# Design review of a minibinder against a Burkholderiales DUF2000 protein

The target was a DUF2000 domain-containing protein from Burkholderiales, possibly a single domain of it, and the binder was a 63-residue minibinder. All structures and binding effects described here were computed, and none was measured.

Target sequence: MAYENNEMKFVAVVNRKHSLASILNALAHTAFGLSGKGVNPEHLLDYSNSASGFLAKIDEYPFIILDAKNSNQLQTLVSSVMSNQRIAYNVFTTSMIGTCAEAQLKATREALNDGLDFVVVVLFGAREDVDPLTRKFSLTKGEMP

Starting binder sequence: HKLTKEEQIQQVANAIKAGPALAKVNNGGKLTEEEKKALEDYNEDDRREAEEDGEPFPPLDFN

In silico complex, binder last:
């Protein structure tokens, strides 16, 4: 089987101004929520291990994580894809962090543009659609002590 | 140099205007002078922040 350059992928762009713990949490929420925006679940593979008996479901798409310098780079990225039907996107802003869902929903709805602090953007789309919008970002270096 | 609130608002406005211009370039479209300005303003904001942080700056490509 030959792979083609137009294969689909996930690309997450994370705001390096935030702590690793915050980024990891936001990324998990953002990627999970993207599935609710129409990413096809039939691209999940079932993994099993005979010795332990565990079962896992893992998507078969590449998932690339890149660094952005600040929230404004993410805001530009979101603005570039919002009207593009060929790219699915999801976002996480600090307004989504709070004590309860009602407060988080209100804070997010009412934030002005300069009051938004983007932590993560996740895109899903064909390589040829996504790469031109994300090529300025560096691969995330995830080494931990 | 810390940004004033007014400067922060302007940087966010620049970032938002740059998005559709970037999408247009990626679709092979020809930018208007206003769209070129939007990308130039965003790149200048990003360049200045990178210089203040001592980091590399790769500009958005809009040729």
């Amino acid at each position: 089987m030959a792979y083609e350059n137009n294969e689909m992928k996930f690309v997450a762009v994370v705001n390096r101004k935030h702590s690793l713990a915050s980024i990891l949490n936001a990324l998990a929420h953002t990627a999970f929520g993207l599935s609710g925006k129409g990413v096809n679940p039939e691209h999940l593979l079932d993994y099993s291990n005979s010795a332990s008996g565990f079962l896992a479901k893992i998507d078969e798409y590449p998932f690339i994580i890149l660094d952005a310098k600040n929230s404004n780079q993410l805001q530009t990225l979101v603005s570039s894809v919002m009207s593009n039907q060929r790219i699915a996107y999801n976002v996480f802003t600090t307004s989504m962090i709070g004590t309860c869902a009602e407060a988080q929903l209100k804070a997010t709805r009412e934030a002005l543009n300069d009051g938004l602090d983007f932590v993560v953007v996740v895109l899903f789309g064909a390589r040829e659609d996504v790469d031109p919008l994300t090529r300025k970002f560096s691969l995330t270096k995830g080494e931990m002590p | 140099h810390k940004l004033t609130k007014e400067e922060q608002i302007q940087q966010v406005a620049n970032a938002i205007k740059a998005g559709p211009a970037l999408a247009k370039v990626n679709n092979g479209g020809k930018l208007t002078e206003e769209e070129k300005k939007a990308l130039e303003d965003y790149n200048e904001d990003d360049r200045r922040e990178a210089e203040e942080d001592g980091e590399p700056f790769p500009p958005l490509d809009f040729n």

In the starting model, the binder's helix 1 lay along the target. K5 formed a salt bridge with target D114, while I9, V12 and I16 covered the patch around target Q75, N113 and D114. A15 met target N72 and T76, P20 and A23 rested against target S79 and S80, and L22 and N26 reached the target's P132 and L133 region.

On helix 2, Y42 lay against target Q73 and T76. The binder's acidic D46, E49 and D53 engaged target K17, N70, Q73 and K136 through salt bridges and hydrogen bonds.

## The helix faces and the trailing loop

G19T, in helix 1, was predicted to diminish binding sharply. The glycine had only grazed target T76, S79 and S80, and with threonine the binder could not be placed reliably. The binder and target helices probably ran too close here to admit a branched side chain.

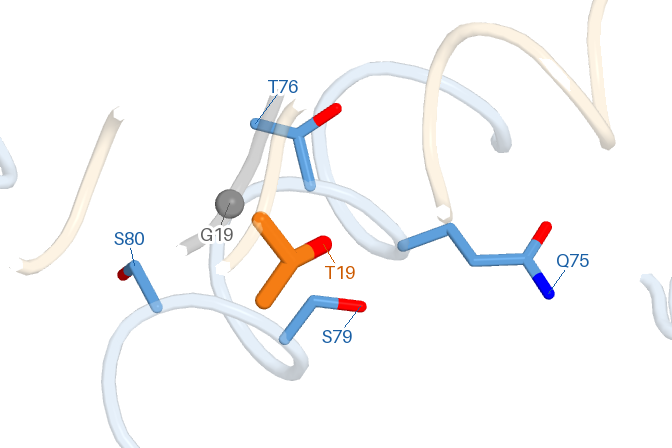
G19T laid onto the earlier pose, with the old residue in gray, the new side chain in orange and target Q75, T76, S79 and S80 in blue. Dashes in these pictures mark polar contacts in a single prediction; the discussion ignores those that don't recur across predictions.

Y42F, in helix 2, was predicted to be neutral and was not kept. Phenylalanine retained the packing against target Q73 and T76 and added N72 as the pose shifted. The tyrosine hydroxyl appeared to contribute little.

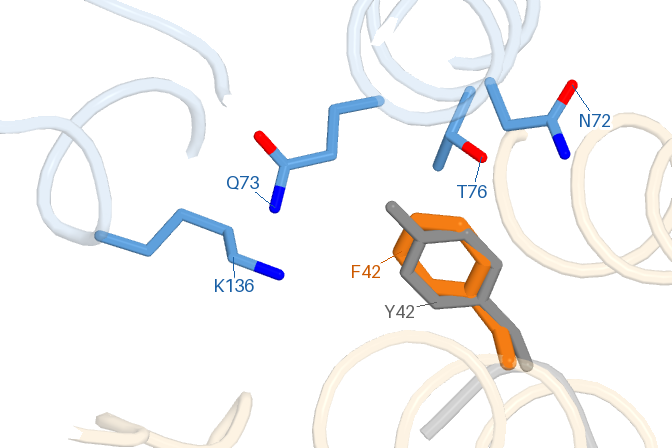
Y42F beside target N72, Q73, T76 and K136.

P58D, in the loop after helix 2, was expected to enhance affinity and became the running best. Proline had made no lasting target contact, whereas D58 formed a backbone hydrogen bond to target K136, and the pose shifted. Removing the proline ring may have let the loop settle closer, with the negative charge suiting the nearby target lysines.

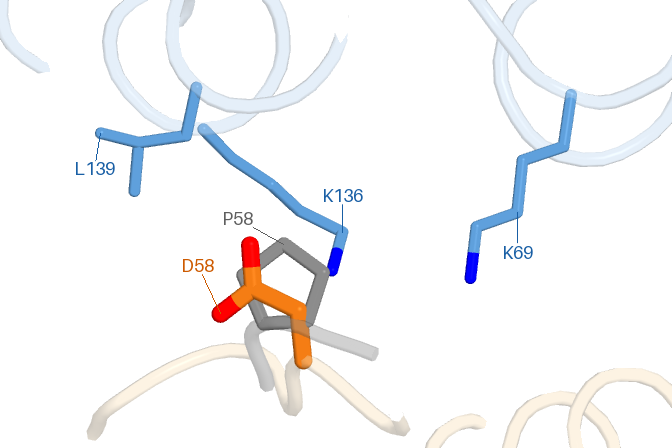
P58D with target K69, K136 and L139.

A50V, in helix 2, gave a much poorer predicted binder than the running best. Alanine had lightly touched target K69, and the valine variant had no dependable docking arrangement. Valine is bulkier and less favorable in helices, so either crowding or a disturbed helix could have been responsible.

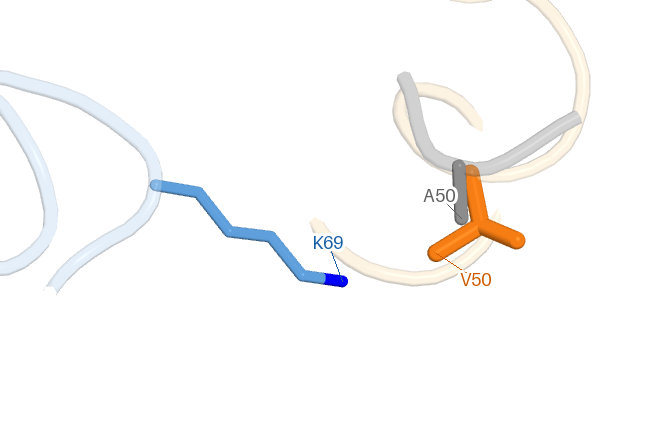
A50V laid onto the earlier pose, next to target K69.

G19Q was predicted to be strongly deleterious. Where glycine had skimmed target T76, S79 and S80, glutamine left the binder without a convincing placement. A flexible, polar side chain did not solve the problem seen with threonine, which again suggested a lack of room on this face of helix 1.

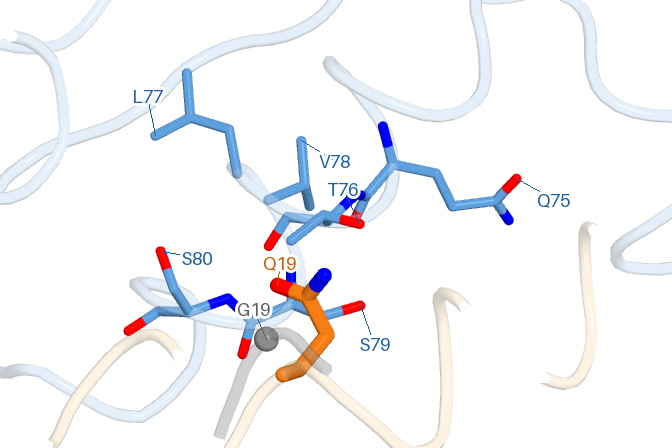
G19Q laid onto the earlier pose, against target residues Q75 through S80.

P59A, in the loop, was expected to reduce affinity. Proline had brushed target K136, while alanine held no consistent contact. Since the lost contact was so light, the proline may have mattered more for shaping the loop beside the binder's D58.

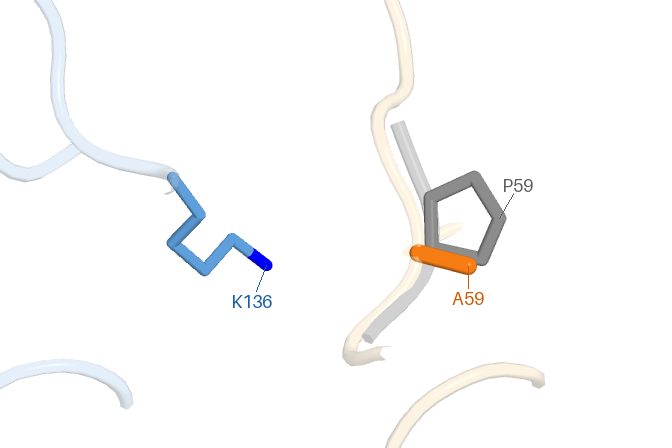
P59A near target K136.

## The flanks of helix 1

N26R was predicted to diminish binding greatly. Asparagine had nestled against target P132 and L133 and hydrogen-bonded to the P132 backbone, but no trustworthy complex emerged with arginine. Its length or positive charge may have been a poor match for this short-range contact on a nonpolar patch.

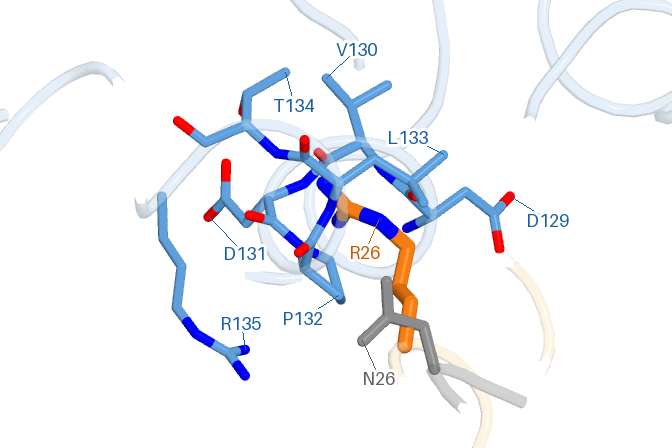
N26R laid onto the earlier pose, with target residues D129 through R135.

I9M, toward the other end of the helix, left predicted binding about the same and was not adopted. Methionine leaned on target D114 as isoleucine had, suggesting that this contact did not need a particular hydrophobic shape.

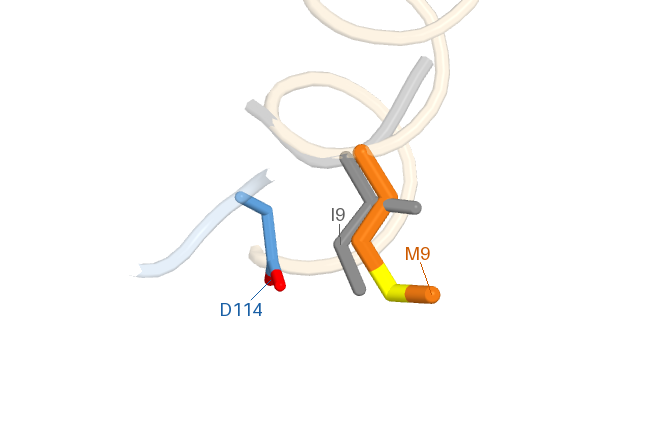
I9M beside target D114.

## The contact face of helix 2

Y42M was predicted to be neutral, so tyrosine stayed. In the running best, Y42 made only glancing contact with target N72, Q73 and T76, and methionine was similarly loose against target T76 and K136. The aromatic ring seemed dispensable in this setting.

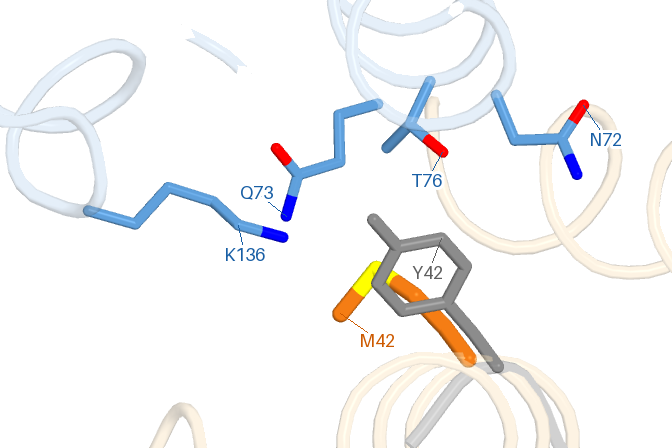
Y42M among target N72, Q73, T76 and K136.

E49D was predicted to boost binding and joined P58D in the running best. The shorter acid gave up the salt bridge with target K17 but kept the hydrogen bond to target N70. Elsewhere, binder Y42 gained packing against target T76, and binder D46 gained a hydrogen bond to target Q73. Aspartate may have let helix 2 seat more snugly, outweighing the lost charge pair.

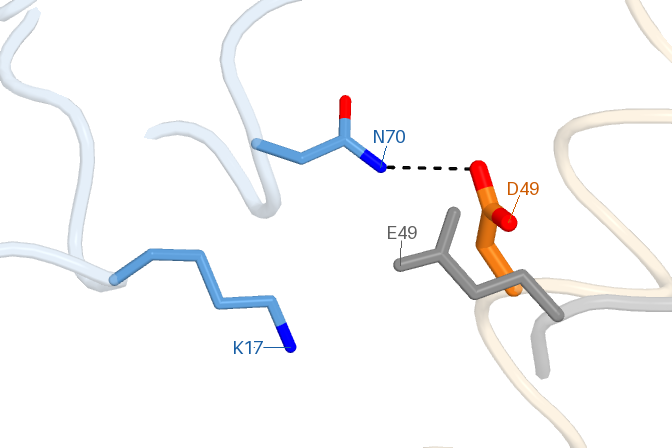
E49D with target K17 and N70.

## The length of helix 1 and the trailing loop

V12N, in helix 1, gave a poorer predicted binder. Like valine, asparagine sat against target N113 and D114, and it added hydrogen bonds to their backbones and to target N72 and Q75. Binder D53 also gained a salt bridge with target R16. These gains did not explain the result, although stripping water from a short polar side chain can cost more than its new bonds repay.

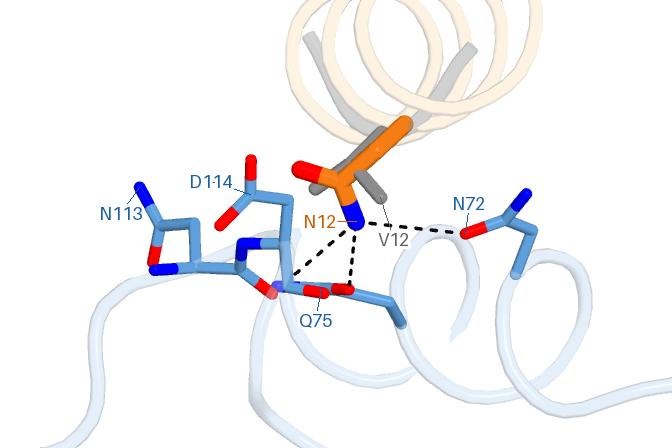
V12N surrounded by target N72, Q75, N113 and D114.

G19S was expected to reduce affinity severely. Glycine had sat just within reach of target T76, S79 and S80, and with serine the binding pose became uncertain. That even so small a side chain fared badly strengthened the inference that this position needed glycine.

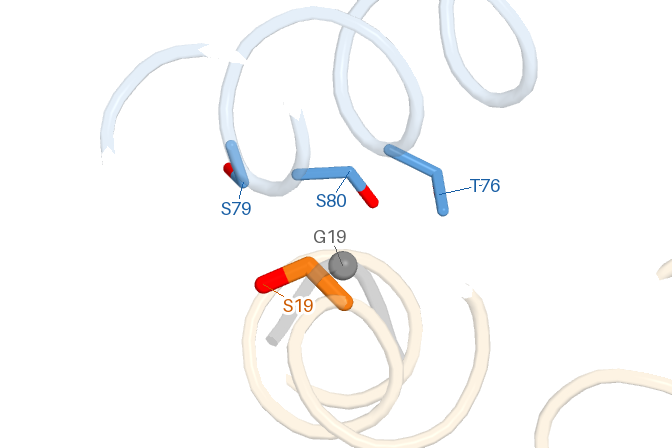
G19S with target T76, S79 and S80.

P59D, in the loop, was predicted to be highly deleterious. Aspartate and proline both made only faint contact with target K136, so the contacts offered no explanation. Together with P59A, the result suggested that proline's rigidity was useful here, even though the same mutation had helped at the neighboring position.

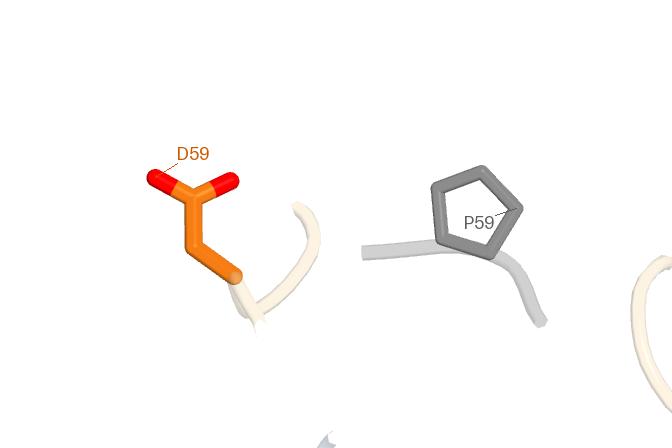
P59D, with the old binder laid onto the new pose and no target residue near enough to draw.

V12R, in helix 1, was predicted to be beneficial and was carried forward with E49D+P58D. Arginine preserved valine's packing against target N113 and D114 and extended it to Q75. It also hydrogen-bonded to target S71 and N72 and to the backbones of target N113 and L116. Unlike asparagine, it had a long aliphatic stem, which probably stood in for valine while the guanidinium group reached more distant polar partners.

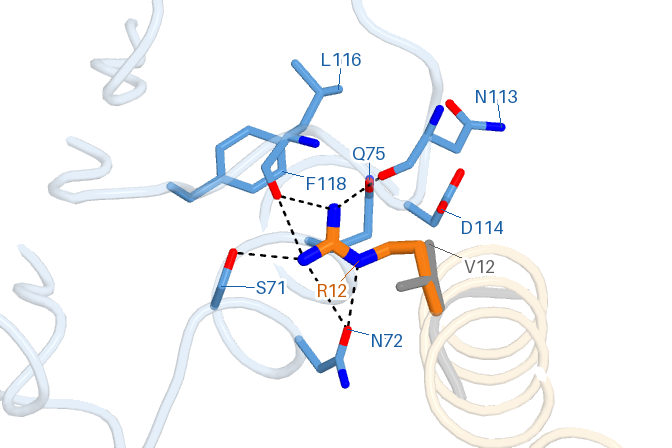
V12R amid target S71, N72, Q75, N113, D114, L116 and F118.

N26Q was expected to leave affinity essentially unchanged and was not retained. Asparagine had rested on target P132 in the running best, and glutamine covered both P132 and L133. The site apparently tolerated a slightly longer neutral amide, in contrast to arginine.

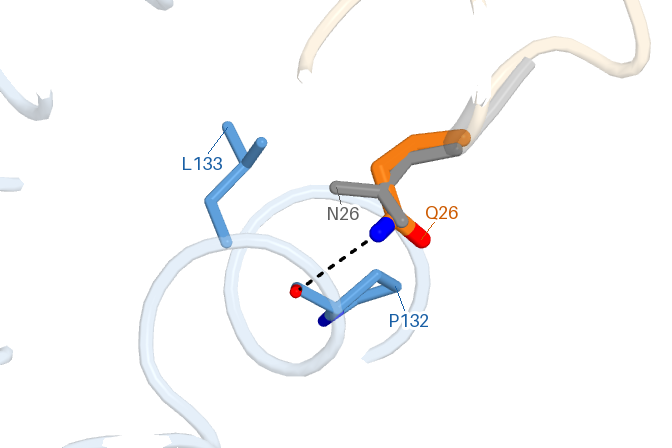
N26Q against target P132 and L133.

I9V was predicted to be neutral, and isoleucine remained. The smaller valine maintained the contact with target D114. As with methionine, the size of this hydrophobic side chain seemed to matter little.

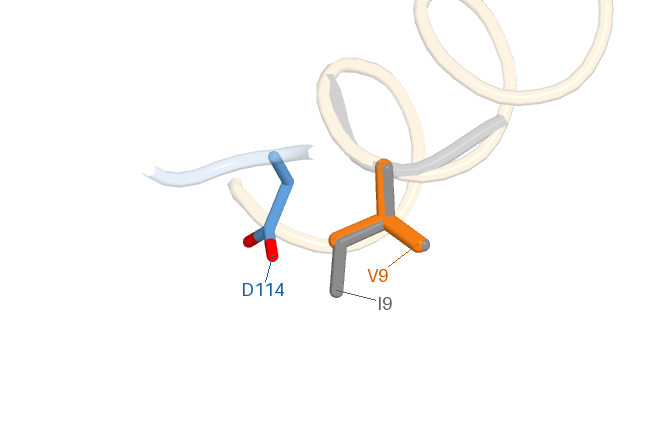
I9V next to target D114.

## The interface as a whole

The best design overall was V12R+E49D+P58D, a far better predicted binder than the start, with a confidently modelled interface.

Final binder sequence: HKLTKEEQIQQRANAIKAGPALAKVNNGGKLTEEEKKALEDYNEDDRRDAEEDGEPFDPLDFN

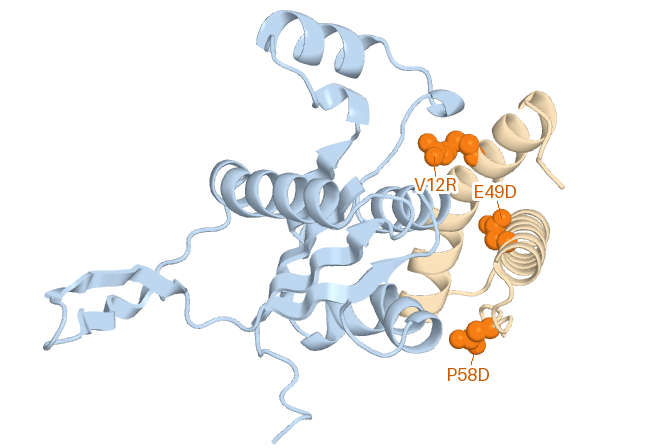
The whole final complex, with the target in pale blue, the binder in pale orange and the V12R, E49D and P58D side chains as orange spheres.

The predictions favored a binder whose helix 1 lay close against the target helix bearing T76, S79 and S80. That meant glycine at binder position 19, with A15, I16, P20, L22 and A23 supplying the surrounding packing, though these were never varied. At position 12 they favored arginine, which combined packing with hydrogen bonds around target N72 and N113.

Helix 2 and the loop presented acidic residues to a basic stretch of the target. Binder D46 paired with target K69 and K136, binder D53 with target K17, and binder E55 with target R16. The predictions preferred aspartate at binder positions 49 and 58, alanine at 50 and proline at 59.

Other binder positions allowed some freedom: isoleucine, methionine or valine at 9, either neutral amide at 26, and tyrosine, phenylalanine or methionine at 42. The predictions argued against adding a side chain at 19, placing asparagine at 12, arginine at 26 or valine at 50, and replacing the proline at 59.